The target is a TetR/AcrR family transcriptional regulator from Chitinophagaceae, or possibly one domain of it. The site of interest is a mostly helical surface with adjoining loops, carrying a mix of charged, polar and nonpolar side chains.

Target sequence: MKLRDENKTDQIFKATLKLVKENGLSGITMQSVAKEAKIATGTLYIYFKNKESIITSLFDHCVKNSATIFFQHYDVSAPFKVGFHTIWSNIVQHRISRFEESIFIEQCFHSPYIDEETKTTLKKMFEPLLELLNRGKEQHIIKNIDSFWLTSFMIGTINEIAKRVTYFNKRLTKEVLDLNFQMCWDGIKA

The starting design, a 66-residue minibinder: SELEELLEKLKKYKKALKEYKEEYKKADKKDIQKRALLKIDIAVAEKKIKRTKKRYKEVKKEIKKQ

Backbone model:
Amino acid sequence: MKLRDENKTDQIFKATLKLVKENGLSGITMQSVAKEAKIATGTLYIYFKNKESIITSLFDHCVKNSATIFFQHYDVSAPFKVGFHTIWSNIVQHRISRFEESIFIEQCFHSPYIDEETKTTLKKMFEPLLELLNRGKEQHIIKNIDSFWLTSFMIGTINEIAKRVTYFNKRLTKEVLDLNFQMCWDGIKA
Amino acid sequence: SELEELLEKLKKYKKALKEYKEEYKKADKKDIQKRALLKIDIAVAEKKIKRTKKRYKEVKKEIKKQ
Repeated sequence: MKLRDENKTDQIFKATLKLVKENGLSGITMQSVAKEAKIATGTLYIYFKNKESIITSLFDHCVKNSATIFFQHYDVSAPFKVGFHTIWSNIVQHRISRFEESIFIEQCFHSPYIDEETKTTLKKMFEPLLELLNRGKEQHIIKNIDSFWLTSFMIGTINEIAKRVTYFNKRLTKEVLDLNFQMCWDGIKA
Repeated sequence: SELEELLEKLKKYKKALKEYKEEYKKADKKDIQKRALLKIDIAVAEKKIKRTKKRYKEVKKEIKKQ
């Protein structure tokens, strides 16, 4: 019996991401995923038992992709603002270059398909950012408020920038990036 | 059988978990990206183990009701 093909899993994931972007998370079925992936429905069931298992596996995959990008070139020994700018810029880049993945993660967060255990995987993606923010608070560089609110502000504004760039075909020049970073910084600095 | 398949999956996931934990212990503490990726791999493996054990108990119980 032939083992699961890594290319087929990627095919299925890509199809699922497209369908979620177009029809929302609740609008996908095993049949629609198979059709979009250009495979037989029976073949899809070899890889995934049901819709929930596709969604859960894809979520874990997207979270890992996010962590790969978020912390590229992050130097924990750099001055706080430099380290923060690096992570901020990486998240913006992720939300634009992997927009479909970012939309999928967002929809999963509020869906009944993702249990609390799976949401814990998302939290682990942010641990190095939380550690950086805590250090900034301890050093009196940023506002001493609950990191839940700091990350809500930071991530929320980044997500909206990415949506505007993607849906309105806005150009994200270095000047626009610098302006948005400065607004974020002014919002969190002590 | 489904029980045999579940036991094979459990063995696979436990082996992966052990390997990820060893890699995490060895990872340079300043390599934030590598450590974050390993923490995610550990969490996913732990989740898969828990789900597989739960399914195994369910199937075994169903067989006993025959």

All structures and outcomes here come from computation, and none from experiment. Each variant is compared with the reference, the best design so far. At first this is the starting design, which cannot be placed reliably on the target. Every substitution lies in the binder's second helix.

Q: What does changing binder Lys47 to Tyr do?

A: It is predicted to be deleterious. An aromatic ring replaces a flexible, positive side chain, but neither design has a dependable placement, so contacts cannot explain the decline.

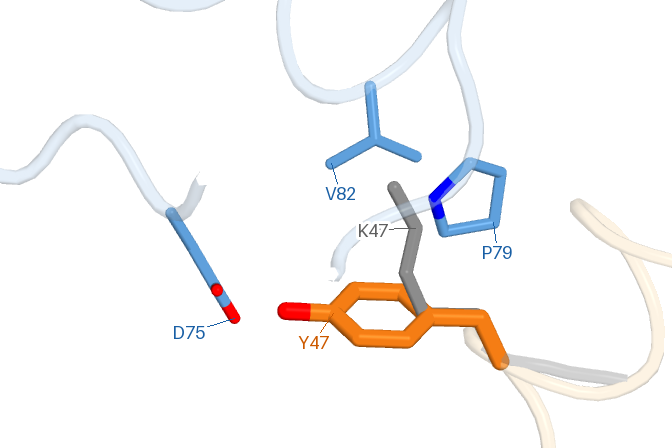
Lys47 to Tyr with the old binder overlaid on the new pose, showing the old side chain in gray, the new in orange, and target Asp75, Pro79 and Val82 in blue. Dashes in these pictures mark polar contacts in a single prediction; the description keeps to bonds found in a majority of the models.

Q: How does binder Gln33 to Ile fare?

A: This substitution is expected to hurt. With a branched hydrocarbon in place of the polar amide, the binder's position remains unresolved.

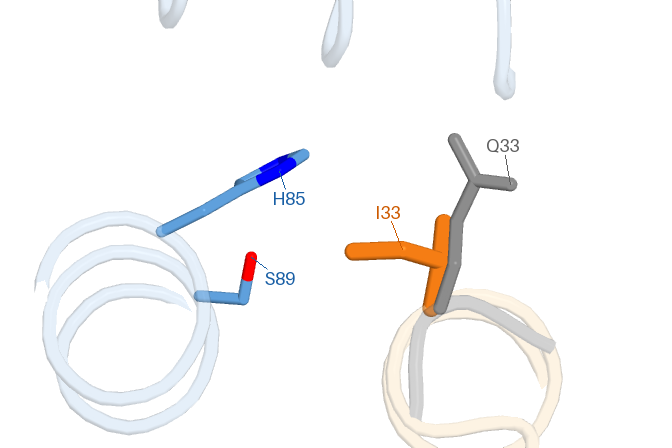
Gln33 to Ile near target His85 and Ser89, with the old binder overlaid on the new pose.

Q: What follows from binder Arg51 to Gln?

A: A deleterious effect is predicted. The side chain shortens and loses its charge, and there is still no trustworthy interface to interpret.

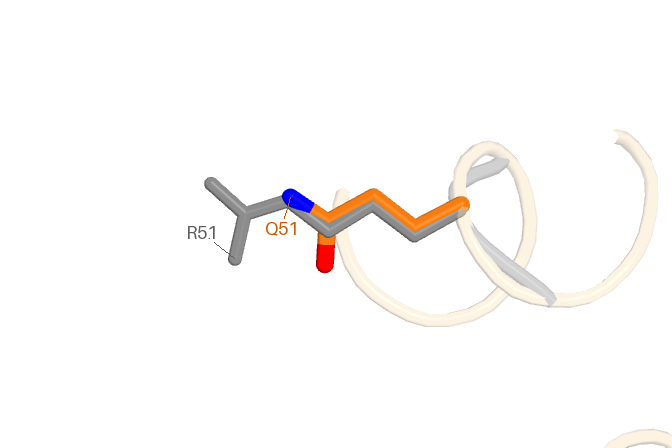
Arg51 to Gln, with the old binder overlaid on the new pose and no target residue close enough to draw.

Q: What about binder Arg51 to Lys?

A: This is also expected to hurt, although it keeps the positive charge. The docking is too uncertain to say why.

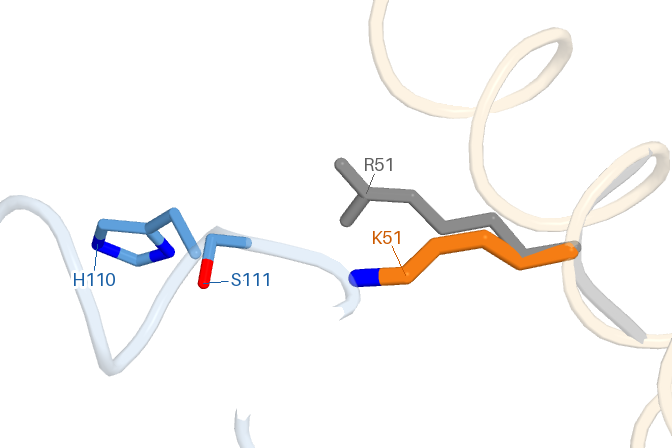
Arg51 to Lys near target His110 and Ser111, with the old binder overlaid on the new pose.

Q: What happens when binder Lys47 changes to Pro?

A: Proline is predicted to be deleterious. It tends to disrupt helices, which may contribute, but the model offers no reliable contacts to consult.

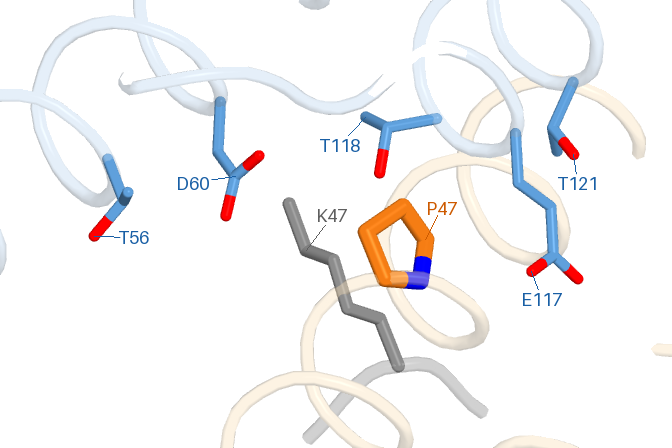
Lys47 to Pro, with target Asp60, Glu117 and Thr118.

Q: How does binder Gln33 to His compare?

A: It is expected to hurt. The imidazole ring can form hydrogen bonds, as the amide can, yet neither finds a credible partner on the target.

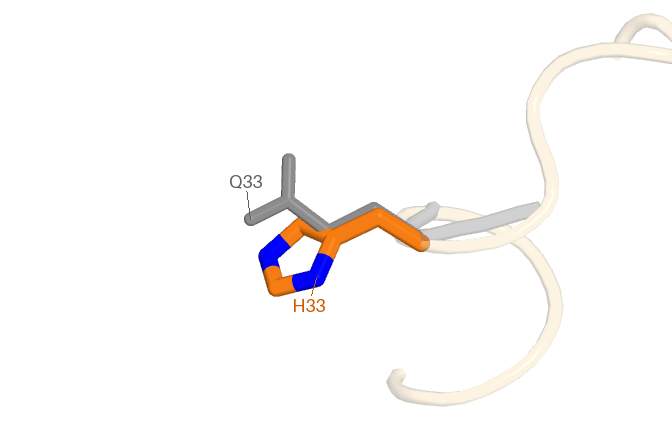
Gln33 to His, with the old binder overlaid on the new pose and no target residue close enough to draw.

Q: What is the effect of binder Lys47 to Ala?

A: The prediction is a deleterious one. Alanine suits helices, but it gives up lysine's reach and charge, and the binding mode stays undefined.

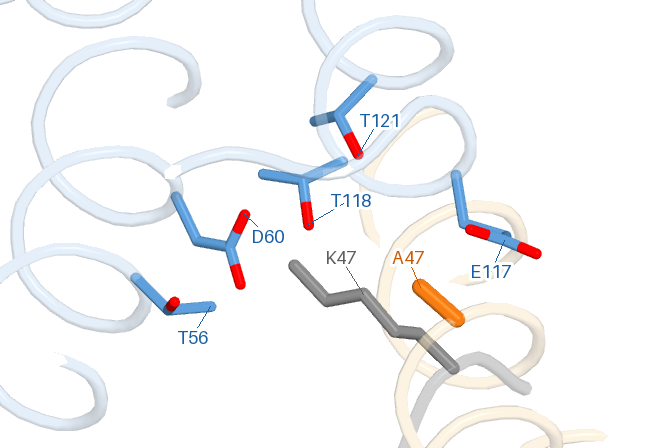
Lys47 to Ala, with target Asp60, Glu117 and Thr118.

Q: What does binder Ile32 to Asp do?

A: Aspartate is expected to hurt, so the starting design remains the reference. A short acid replaces a nonpolar side chain without settling where the binder sits.

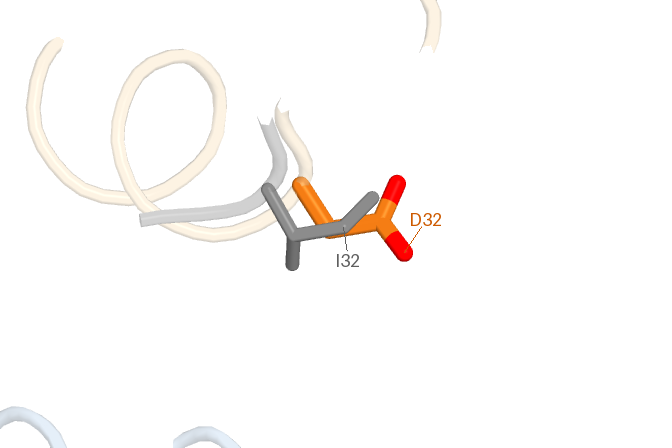
Ile32 to Asp, with the old binder overlaid on the new pose and no target residue close enough to draw.

Q: How does binder Gln33 to Arg fare?

A: It is predicted to be strongly beneficial, and this variant becomes the reference. With glutamine the binder has no definite position, whereas with arginine it docks convincingly. Arg33 donates a hydrogen bond to the backbone of target Thr68 and rests against Thr68, Phe71 and Gln72. Its long stem and hydrogen-bonding tip plausibly let it cover this patch and reach the backbone at once, which the shorter glutamine, isoleucine and histidine may be unable to do.

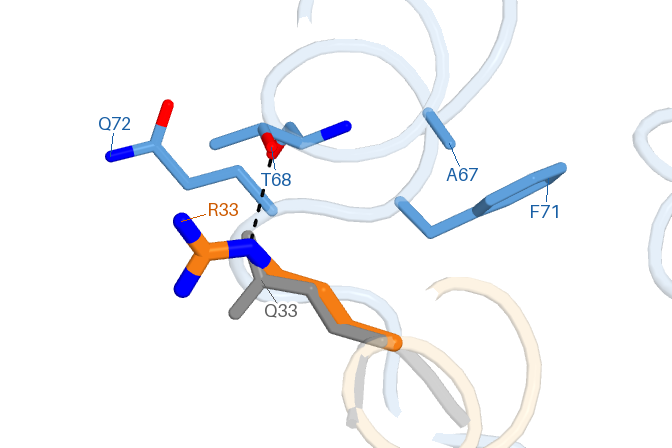
Gln33 to Arg, with target Ala67, Thr68, Phe71 and Gln72.

Q: What follows from binder Val44 to Lys?

A: This is expected to hurt badly. Val44 sits against target Asp60, and with lysine the binder loses its reliable placement. A positive charge beside an acid looks attractive, but the space may suit only a compact side chain, and binder Lys47 already pairs with that acid.

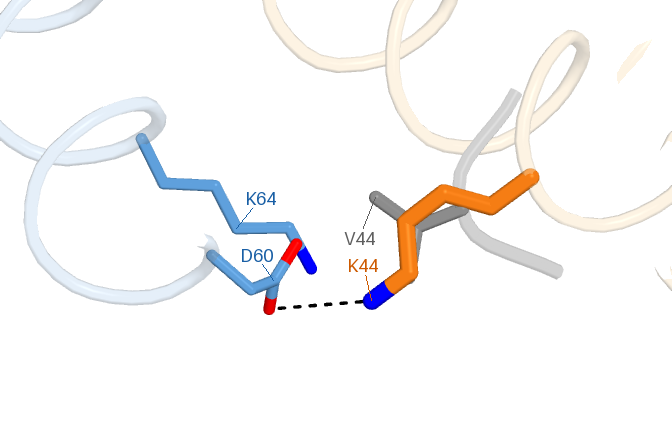
Val44 to Lys, with target Asp60 and Lys64.

Q: With Arg33 in place, what does binder Arg51 to Gln do?

A: It is predicted to be deleterious here too. Arg51 only grazes target Thr56 and Asp115, and glutamine retains just the faint contact with Asp115. Farther away, binder Arg33 stops resting against target Thr68. Weaker attraction to the acidic Asp115 may let the helix shift.

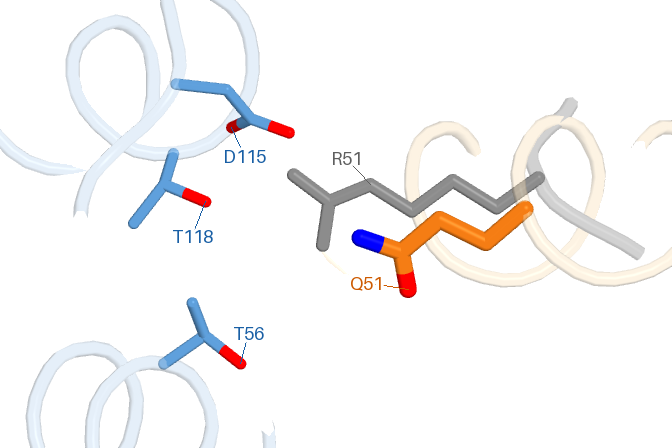
Arg51 to Gln, with target Thr56, Asp115 and Thr118.

Q: What is the effect of binder Arg33 to Asn?

A: A strongly deleterious effect is predicted. The defined interface disappears, along with arginine's contacts to target Thr68, Phe71 and Gln72. Asparagine can donate hydrogen bonds but is much shorter and uncharged, which suggests that reach, perhaps together with charge, matters here.

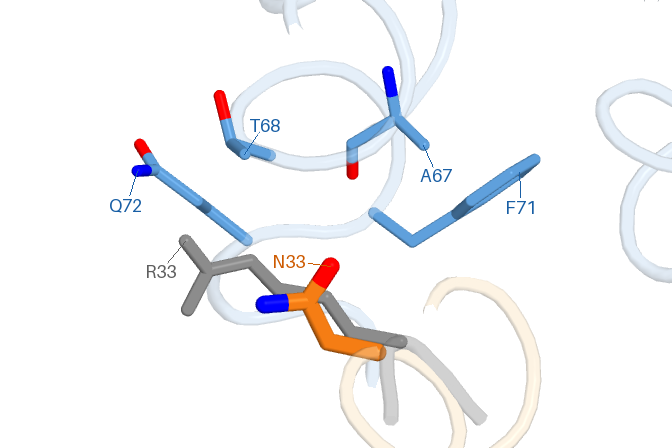
Arg33 to Asn, with target Ala67, Thr68, Phe71 and Gln72.

Q: How does binder Arg51 to His compare?

A: Histidine is expected to hurt greatly. The binder can no longer be placed with confidence, a larger effect than arginine's glancing contacts with target Thr56 and Asp115 explain. Histidine is mostly uncharged, so lost electrostatic attraction may play a part.

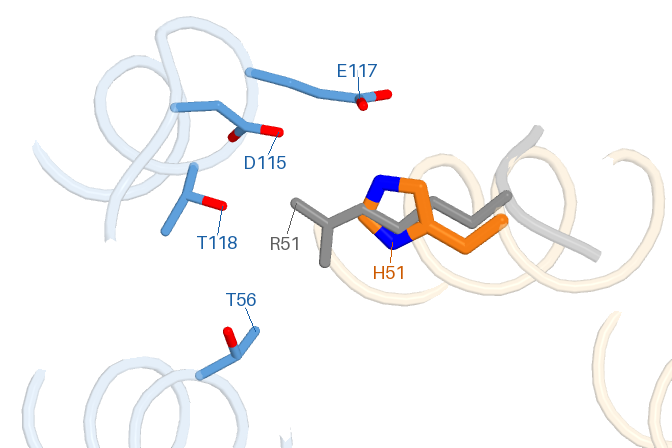
Arg51 to His, with target Thr56, Asp115, Glu117 and Thr118.

Q: What happens when binder Ala36 changes to Val?

A: The substitution is expected to help, and it joins Arg33 in the reference. Alanine touches target Phe71 and Pro128; valine keeps both and also reaches Met125, probably filling this nonpolar patch more completely. The gain comes despite losses elsewhere: binder Leu37 parts from target Thr68, and binder Lys50 loses its salt bridge to target Glu117.

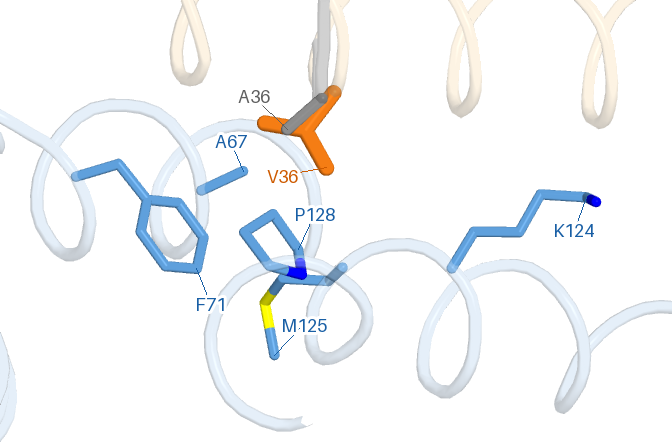
Ala36 to Val, with target Phe71, Met125 and Pro128.

Q: What about binder Ile32 to Trp?

A: It is predicted to be highly deleterious. Ile32 nestles against target Tyr74, Val76 and Pro128, while the tryptophan variant has no dependable docking. The surface is largely nonpolar, but the big, rigid indole probably exceeds the room available.

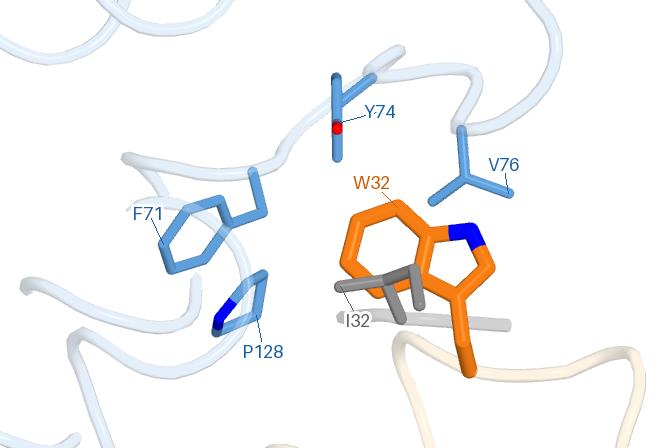
Ile32 to Trp, with target Phe71, Tyr74, Val76 and Pro128.

Q: What does binder Lys47 to Arg do?

A: Arginine is predicted to be beneficial, and the reference now carries it alongside Arg33 and Val36. Both side chains form a salt bridge with target Asp60 and lie against Glu117 and Thr118, although lysine's hydrogen bond to Thr118 is lost. These contacts alone do not explain the gain. The broader guanidinium group may simply sit better between the target's acids.

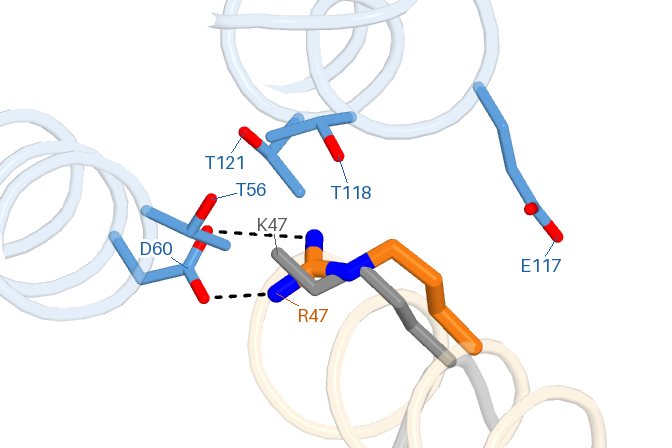
Lys47 to Arg, with target Asp60, Glu117 and Thr118.

Q: In this reference, how does binder Arg51 to Lys fare?

A: It is predicted to be neutral and is not carried forward. By now Arg51 forms a salt bridge with target Asp115 and a hydrogen bond to target Thr118. Lysine preserves the salt bridge, while binder Arg47 picks up a hydrogen bond to Thr118, which may compensate. The same substitution is expected to hurt in the starting design, so its effect depends on the surrounding sequence.

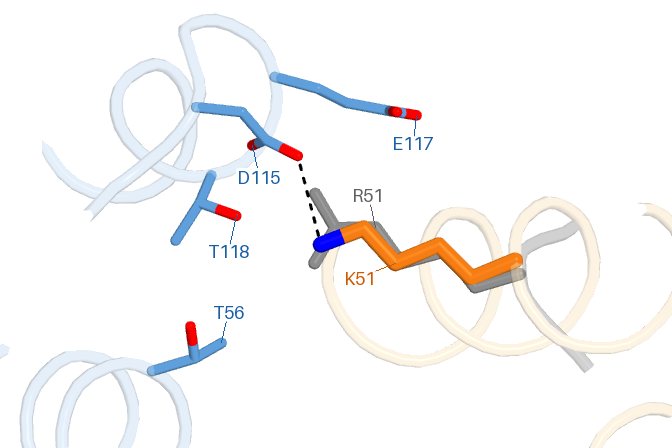
Arg51 to Lys, with target Thr56, Asp115, Glu117 and Thr118.

Q: What follows from binder Leu37 to Val?

A: Little change is expected, and the reference keeps leucine. Both side chains meet target Lys64 and Ala67, and valine also touches Thr68. An added contact does not necessarily improve a design.

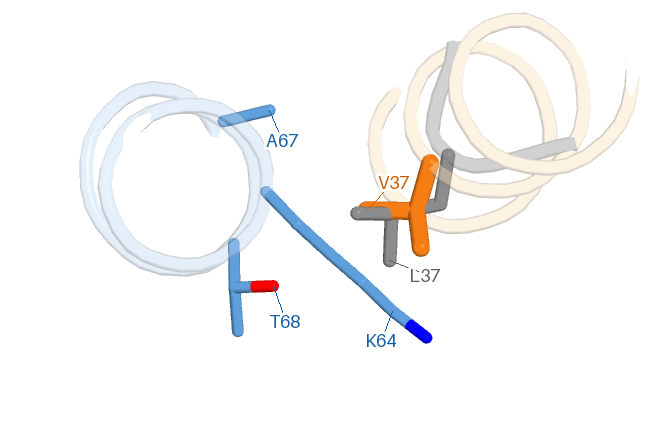
Leu37 to Val, with target Lys64, Ala67 and Thr68.

The best design overall combines Gln33 to Arg, Ala36 to Val and Lys47 to Arg. It is predicted to be far better than the start, with a confidently modelled interface.

Its sequence: SELEELLEKLKKYKKALKEYKEEYKKADKKDIRKRVLLKIDIAVAERKIKRTKKRYKEVKKEIKKQ

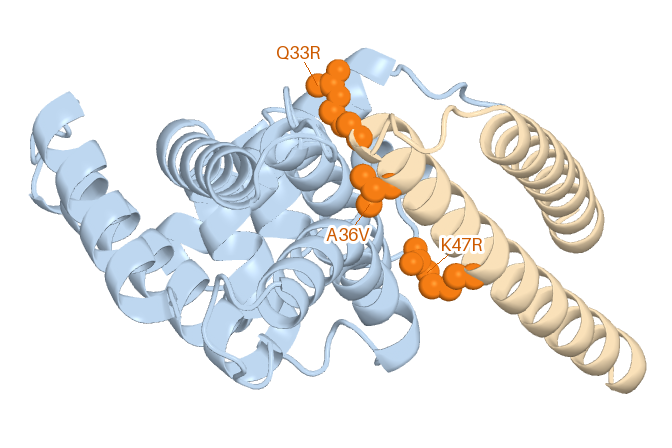
The whole final complex, with the target in pale blue, the binder in pale orange, and the substituted side chains Arg33, Val36 and Arg47 as orange spheres.

Against this target, the predictions favor a helix anchored by arginine at binder position 33, lying against target Phe71 and hydrogen bonding to the Thr68 backbone. Around it they favor moderately sized nonpolar side chains: Ile32 against target Tyr74, Val76 and Pro128, Val36 against target Phe71, Met125 and Pro128, and leucine or valine at position 37.

In the middle of the helix, compact Val44 is preferred to lysine. The model also sets binder Ile40 against target Lys64 and Met125, and pairs binder Lys39 and Asp41 with target Glu127 and Lys64 respectively, though no variant tests these positions. Farther along, positive side chains suit the target's acids: arginine at 47 for Asp60, arginine or lysine at 51 for Asp115, and Lys50, whose salt bridge to Glu117 is back in the final model. The predictions argue against shorter, uncharged residues at 33, tryptophan's bulk at 32, lysine at 44, and giving up the positive charge at 47 or 51.